Side chain replacements in a minibinder against ElaA

The target is the ElaA protein from Actinomycetota, possibly just one domain of it. Its site is a mostly helical surface with adjoining loops, where nonpolar side chains sit among several acidic ones.

Target sequence: MVDPLHAAPPLGSGAAAARERRRPAAGGSRTIHRMVEVHQAGFAQLDPHTLYEVLRLRAEVFVVEQDCPYQDLDNRDVEPTALHVWSTGDGALLGYLRVLEEPDGTARIGRVVVRGAARGTGVVQRLMHAALAHIGARPSVLAAQAHLERFYARFGYRACGPGFDEDGIPHLPMRRDAD

The starting binder has 76 residues: SRAERRRRAVARVKDPNAVKRALIRELEASGARFRAARARSNLGDAEQRRFREEWNRELTAEIDAKFREHGLPTDP

Here is the predicted structure of the unmutated complex.
């Protein structure tokens, strides 16, 4: 039996994605990057500049924008099996997510963030497609803001436990079963 | 290009993984100091936002300094 206390959902995946999908920020949909690229790397292959930009974006969204002063750095960014997935447009970082591997082989998507100007432009969808290609047939989990349930359902995720509030925003744990 | 300059600079670093781990430790320490300072403050909402924004700027400056210590460019 998986210990539920060790499966704590990542805060950033739900909160950042939820804000993005409800409505574009003022001017966000008008700032569309024509040359959106998606990249991925393990910690060992991730260059230091990309790591810095990713961590700064996570801090900007989680701490500055969402007023969530929790500790974003959980010492899992350095895990050998961690995959960092990010997107760029016109040379600028647009969004990011992290895929972790739990001891039972379940993949965990978390730390989903998108820069305000890139919200509502399909960046999260591109990041999710790359994450799922990496995950393959493995089961996977994530935590979503409750209003994004239908968005993640399109990728095969279904609610898998009781909802919870984080920073006043309802969240829902979701799971995509193995093939 | 910027990407090429960054790649060349990283190639000259003896242990890039050590740089990345040092960066993460510095950010962890900065975050811990920020949370402690925030918990002790009696600031109103607008002042709390300014406090968070100032912390983020200071964090950026600390990281830029760390990169410079290792001979890495800090330009965007």
């Amino acid at each position: 039996m998986v210990d539920p206390l060790h499966a704590a959902p990542p805060l950033g995946s739900g909160a950042a994605a939820a804000r993005e999908r409800r409505r574009p920020a003022a001017g966000g949909s008008r700032t569309i990057h024509r040359m959106v690229e998606v990249h991925q790397a393990g910690f060992a292959q991730l260059d230091p500049h990309t790591l810095y930009e990713v961590l700064r974006l996570r801090a900007e969204v989680f701490v500055v924008e969402q007023d969530c002063p929790y500790q974003d750095l959980d010492n899992r960014d350095v895990e050998p099996t961690a995959l960092h997935v990010w997107s760029t447009g016109d040379g600028a970082l647009l969004g990011y997510l992290r895929v972790l591997e739990e001891p039972d082989g379940t993949a965990r998507i978390g730390r989903v963030v998108v820069r305000g100007a890139a919200r509502g432009t399909g960046v999260v969808q591109r990041l999710m497609h790359a994450a799922l290609a990496h995950i393959g047939a493995r089961p996977s989990v994530l935590a979503a803001q409750a209003h994004l349930e239908r968005f993640y359902a399109r990728f095969g995720y279904r609610a898998c436990g009781p909802g919870f509030d984080e920073d006043g925003i309802p969240h829902l744990p979701m799971r995509r079963d193995a093939d | 290009s910027r990407a090429e300059r960054r790649r060349r600079a990283v190639a000259r670093v003896k242990d890039p993984n050590a740089v990345k781990r040092a960066l993460i430790r510095e950010l962890e320490a900065s975050g811990a100091r920020f949370r402690a300072a925030r918990a002790r403050s009696n600031l109103g909402d607008a002042e709390q936002r300014r406090f968070r924004e100032e912390w983020n700027r200071e964090l950026t400056a600390e990281i830029d300094a760390k990169f410079r210590e290792h001979g890495l460019p800090t330009d965007p």

The binder meets the site with three helices and a loop near its C-terminus. All structures and binding outcomes here are computed, so treat them as plausible estimates rather than measurements. Each mutant is made from, and compared with, the best design so far, which I call the reference. Replacements are always in the binder.

The first mutant is V10I, in helix 1, where the valine rests against target P48. Following this replacement, the binder is predicted to hold the target about as tightly as the reference. Isoleucine touches the same proline, so its extra carbon seems to add little. The starting design remains the reference.

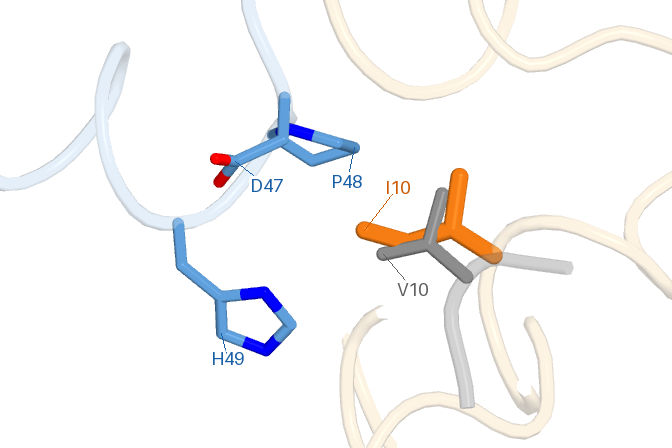
V10I beside target D47, P48 and H49, with the old side chain gray, the new one orange and target residues blue. Each close-up shows one of several predicted models, with close polar atoms joined by dashes; only those that persist from model to model count as bonds in the text.

R21W/R38Y changes two arginines in helix 2. Binder R21 lies against target F43, while binder R38 forms a salt bridge with target D67 and touches P69. So here's the deal with this mutant: its predicted binding is about the same. The tryptophan reaches target V78 as well as F43, and the tyrosine hydrogen-bonds to target D67 while staying on P69. Gains and losses may cancel, and neither replacement is kept.

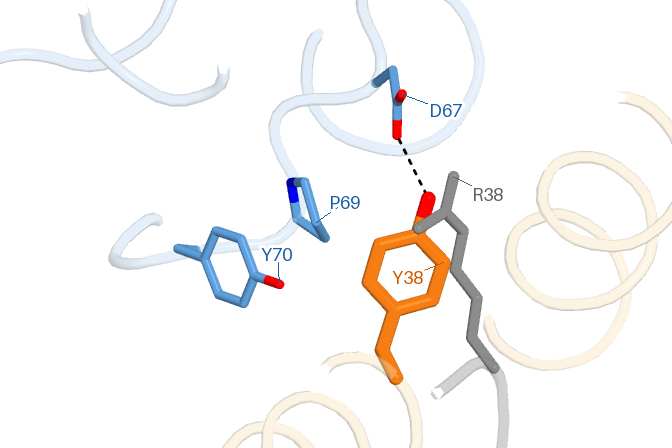
R38Y with target D67, P69 and Y70.

K20R/E28R is also in helix 2. Binder K20 hydrogen-bonds to the backbone of target F43 and L46 and lies against F43, P48 and L51, while binder E28 touches target L73. The computed verdict is a far looser binder than the reference. No reliable bound arrangement emerges, so there are no new contacts to interpret, and this pair alone cannot assign the blame. Both replacements are dropped.

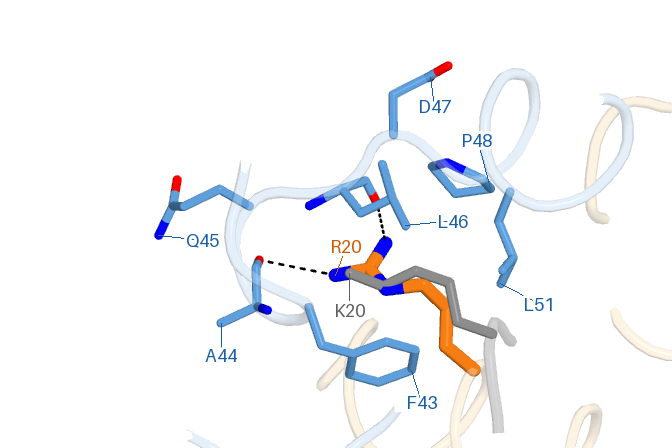
K20R with target F43 through P48 and L51.

R2E reverses a charge at the start of helix 1, where the arginine only grazes target G91. Applied to this binder, it yields predicted binding on a level with the reference. The glutamate finds no lasting partner, and binder R6 loses its salt bridge to target E53, apparently at little cost. The reference stays.

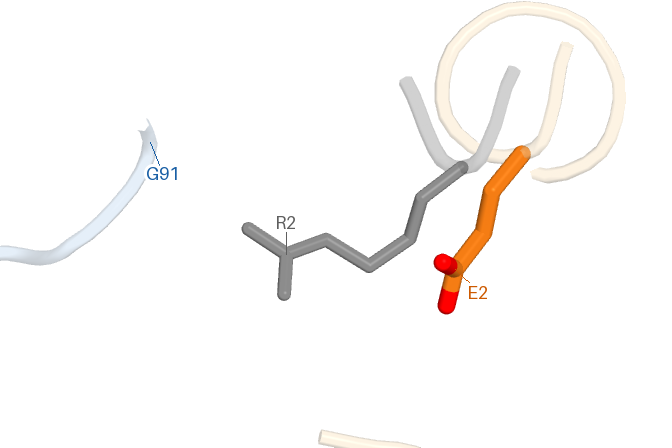
R2E near target G91.

K20Y on its own puts an aromatic ring in place of the lysine that bonds to the backbone of target F43 and L46. Swapping it in is expected to leave a far weaker binder, and the complex can no longer be modelled with confidence. Tyrosine probably cannot imitate a slim chain whose charged tip reaches several carbonyl oxygens at once. The lysine stays.

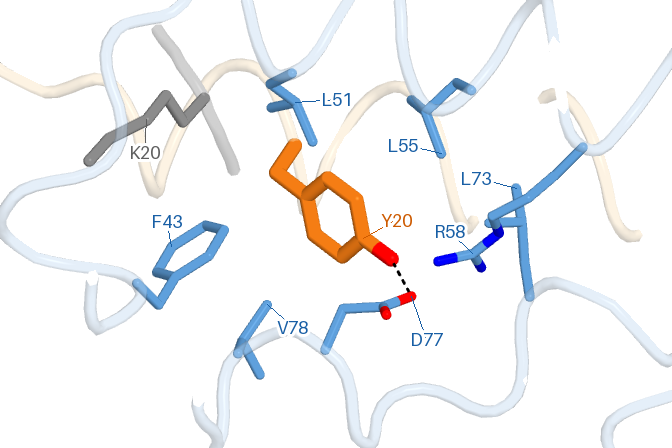
K20Y with target residues including F43, L51, L55 and V78.

F67S is in helix 3, where the phenylalanine covers target P48, H49 and Y52. Following this replacement, the binder is predicted to bind less tightly. Serine only brushes target Y52, and helix 2 loses contacts with target L51, L55 and V63. A new hydrogen bond from binder D64 to target Y52 apparently cannot make up for the lost nonpolar packing, and the mutant is set aside.

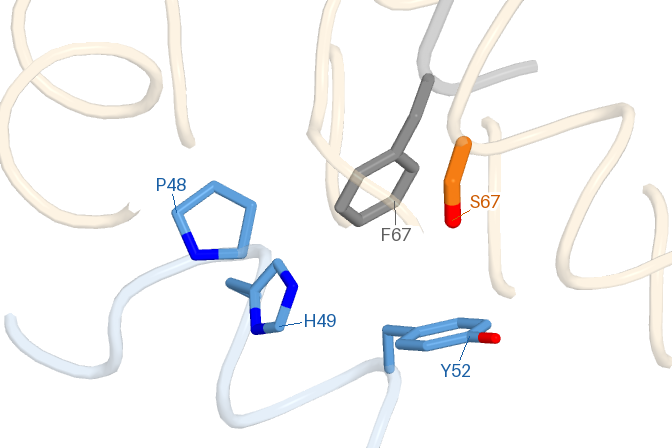
F67S with target P48, H49 and Y52.

I24V shortens a helix 2 side chain that touches target F43 and L51. Here the prediction is that the mutant binds about as well as the reference. Valine gives up both contacts and meets target V78 instead, which suggests that this nonpolar patch can be occupied in more than one way. It is not carried forward.

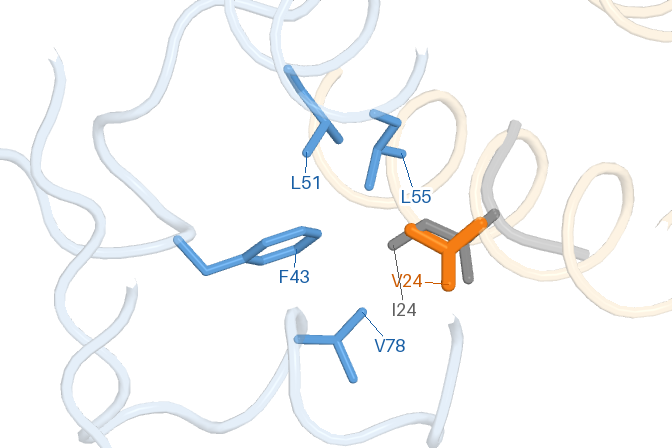
I24V with target F43, L51, L55 and V78.

R6Y replaces the helix 1 arginine that leans on target H49 and pairs with E53. The modelled outcome is a looser binder, so the reference is unchanged. Tyrosine keeps the contact with target H49 but cannot form the salt bridge. That bridge also vanishes in R2E without a penalty, so the accompanying shifts in helix 2 packing may contribute, though the contacts do not settle the cause.

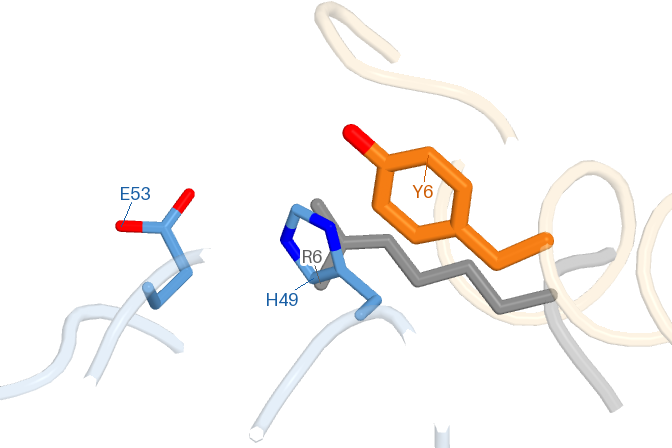
R6Y with target H49 and E53.

K20Q puts a neutral amide where the lysine meets the backbone of target F43 and L46. Applied to the reference, it yields a far looser binder in the prediction, with no dependable placement on the target. Glutamine can donate hydrogen bonds, so the likely shortfall is its shorter reach or missing charge. It is dropped.

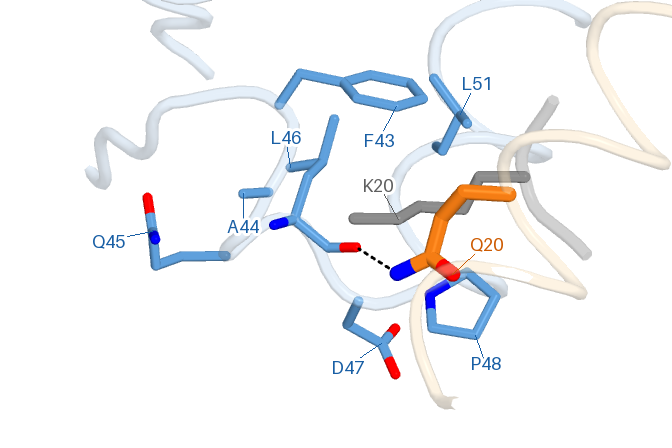
K20Q with target F43 through P48 and L51.

E28D shortens the helix 2 glutamate that touches target L73. Swapping it in is expected to leave a roughly equally good binder. Aspartate trades that contact for a hydrogen bond to target Q71, while binder L23 slips off target L51 and Y52. The exchange looks about even, and the starting design is still the reference.

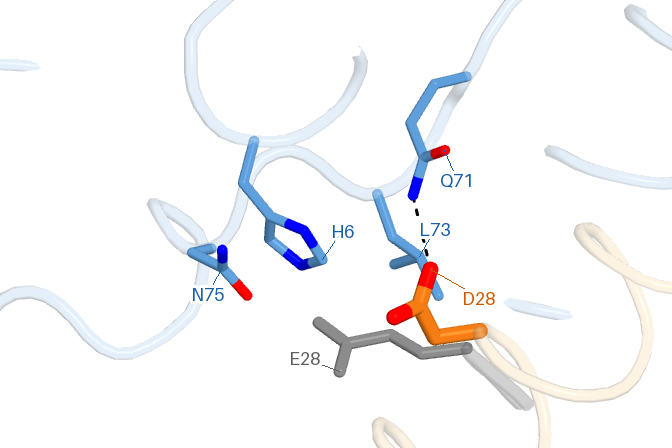
E28D with target H6, Q71, L73 and N75.

N56F is in helix 3, where the asparagine touches only target V64. Following this replacement, the binder is predicted to bind more tightly. The ring keeps target V64 and extends across target R56, A59 and E60. Charged residues have nonpolar stems too, and burying these along with the alanine and valine is a likely source of the gain. This mutant becomes the reference.

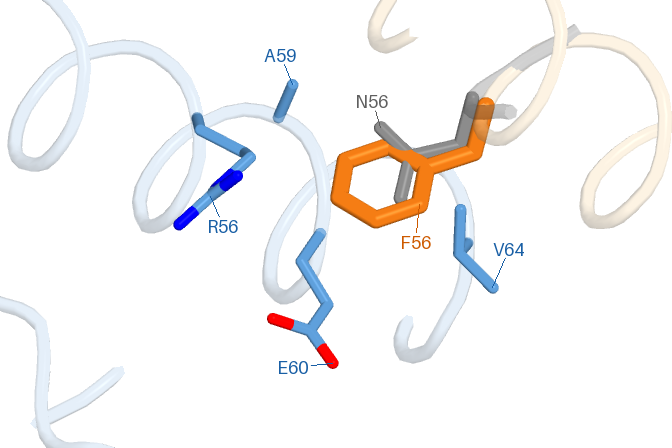
Binder N56F with target R56, A59, E60 and V64.

R2A/I24L removes a helix 1 arginine that skims target E53 and G91 and reshapes the helix 2 isoleucine lying on target F43 and L51. The deal with this pair is that modelled binding stays about the same. Alanine makes no persistent contact, and leucine keeps target F43 while trading L51 for L55, plausibly like for like. The reference still carries only N56F.

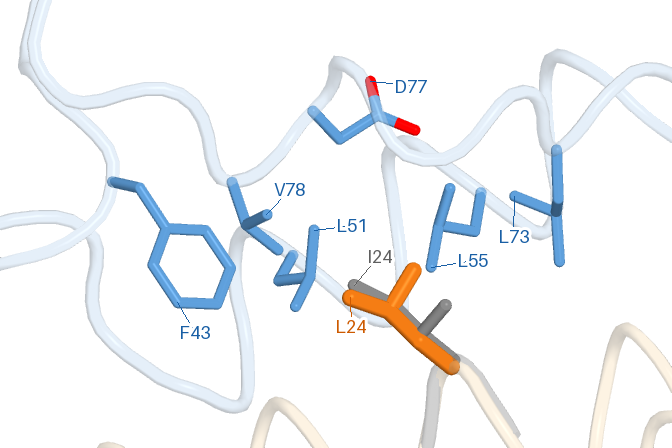
I24L with target residues including F43, L51, L55 and L73.

K20Y is now made in the N56F background, where the lysine bonds to the backbone of target A44 as well as F43 and L46. The computed result is a far looser binder, with no trustworthy bound structure. The added packing in helix 3 apparently cannot substitute for what the lysine does, and the replacement is rejected.

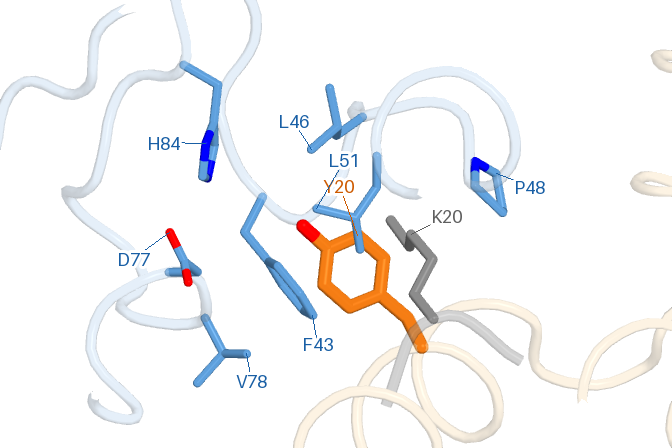
K20Y with target residues including F43, L46, P48 and L51.

W55V changes the helix 3 tryptophan that lies over target A59 and V63. Applied to this binder, it yields looser predicted binding. Valine loses target A59 and hardly reaches V63, and contacts shift along helices 1 and 2. It is probably too short to cover this patch, and its branched shape is less favorable in a helix. The tryptophan is retained.

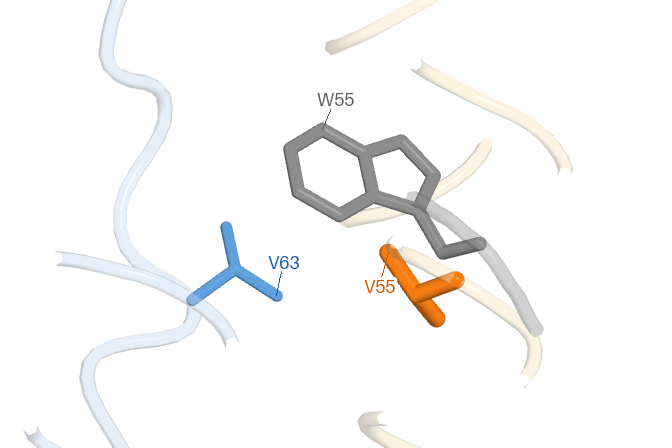
W55V near target V63, with the old binder laid onto the new pose.

R38P puts proline in place of the helix 2 arginine that pairs with target D67 and touches P69. Swapping it in is predicted to leave the binder about as good as the reference. Proline makes no regular contact with the target and usually disturbs helices, so this position seems forgiving, perhaps because binder R52 also pairs with target D67. The reference does not change.

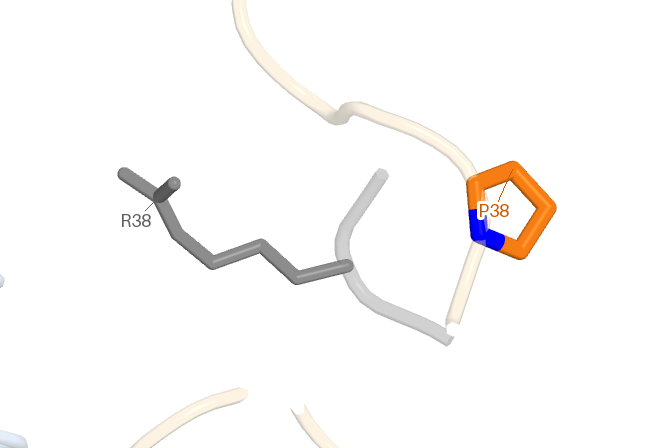
R38P, with the old binder laid onto the new pose and no target residue close enough to draw.

F67M puts a flexible side chain in place of the helix 3 ring on target P48, H49 and Y52. Following this replacement, the binder is expected to bind more tightly. Methionine keeps target H49 and Y52, while binder T60 and I63 now reach target R56 and binder D64 meets target Y52. It may let the helix settle closer while supplying the nonpolar bulk that serine lacks. The reference is now N56F/F67M.

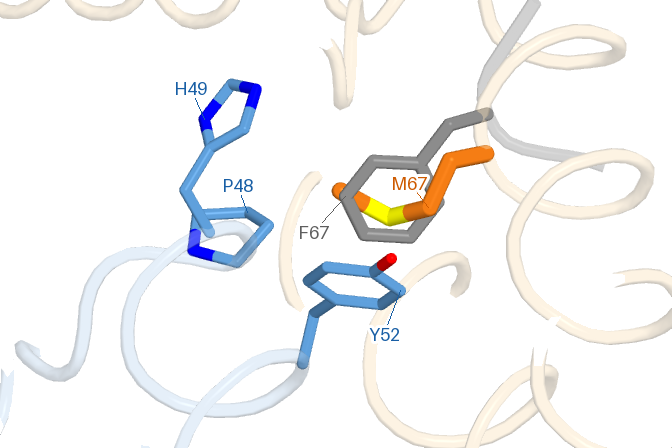
F67M with target P48, H49 and Y52.

I24L/I63L changes two isoleucines, one in helix 2 against target F43 and L51, the other in helix 3 against target Y52 and R56. So here's the deal with this pair: it is predicted to bind better. Binder L24 touches target F43, L55 and L73, binder L63 keeps only target Y52, and binder P16 and M67 both gain contact with target P48. Leucine's shape and its preference for helices may improve the fit. I24L makes no clear difference alongside R2A, but I63L is never tested alone, so the credit goes to the pair, and both are kept.

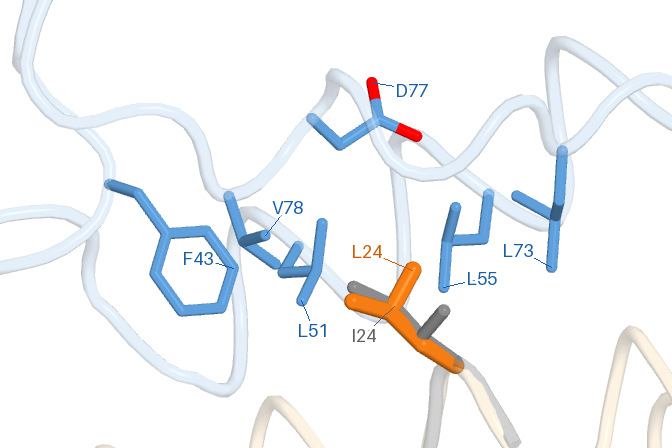
I24L with target F43, L51, L55, L73, D77 and V78.

The best design overall is I24L/N56F/I63L/F67M, which is predicted to bind far better than the start and has a confidently modelled interface.

Final sequence: SRAERRRRAVARVKDPNAVKRALLRELEASGARFRAARARSNLGDAEQRRFREEWFRELTAELDAKMREHGLPTDP

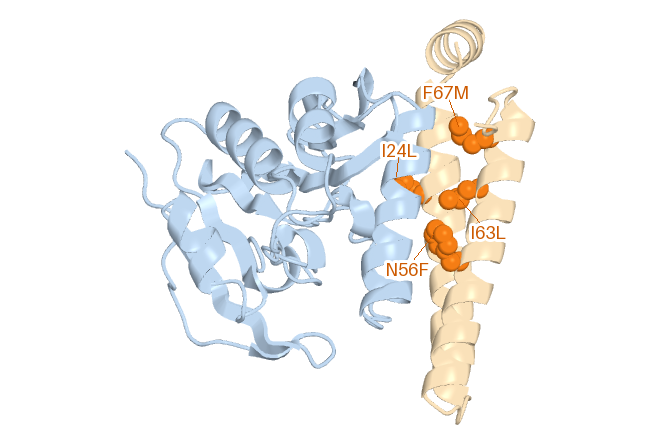
The final complex, with the target pale blue, the binder pale orange and side chains that differ from the start shown as orange spheres.

For this target, the predictions favor above all a lysine at binder position 20, with its tip on the backbone of target F43, A44 and L46. They also favor large aromatic side chains at binder positions 55 and 56, tryptophan and phenylalanine here, to cover the target helix around A59, V63 and V64. Binder position 67 calls for a sizeable nonpolar residue against target P48, H49 and Y52, with methionine ahead of phenylalanine, and leucines at binder positions 24 and 63 are favored as a pair.

Arginine is preferred over tyrosine at binder position 6, near target H49 and E53. Binder R35 and R52 contact the target stretch from V63 to Q71, but neither is varied, so their importance is untested. Binder positions 2, 10, 21, 28 and 38 each accept at least one replacement with little predicted effect. What the predictions warn against is shrinking binder positions 55 or 67 to a small residue and, most strongly, giving up the lysine at position 20.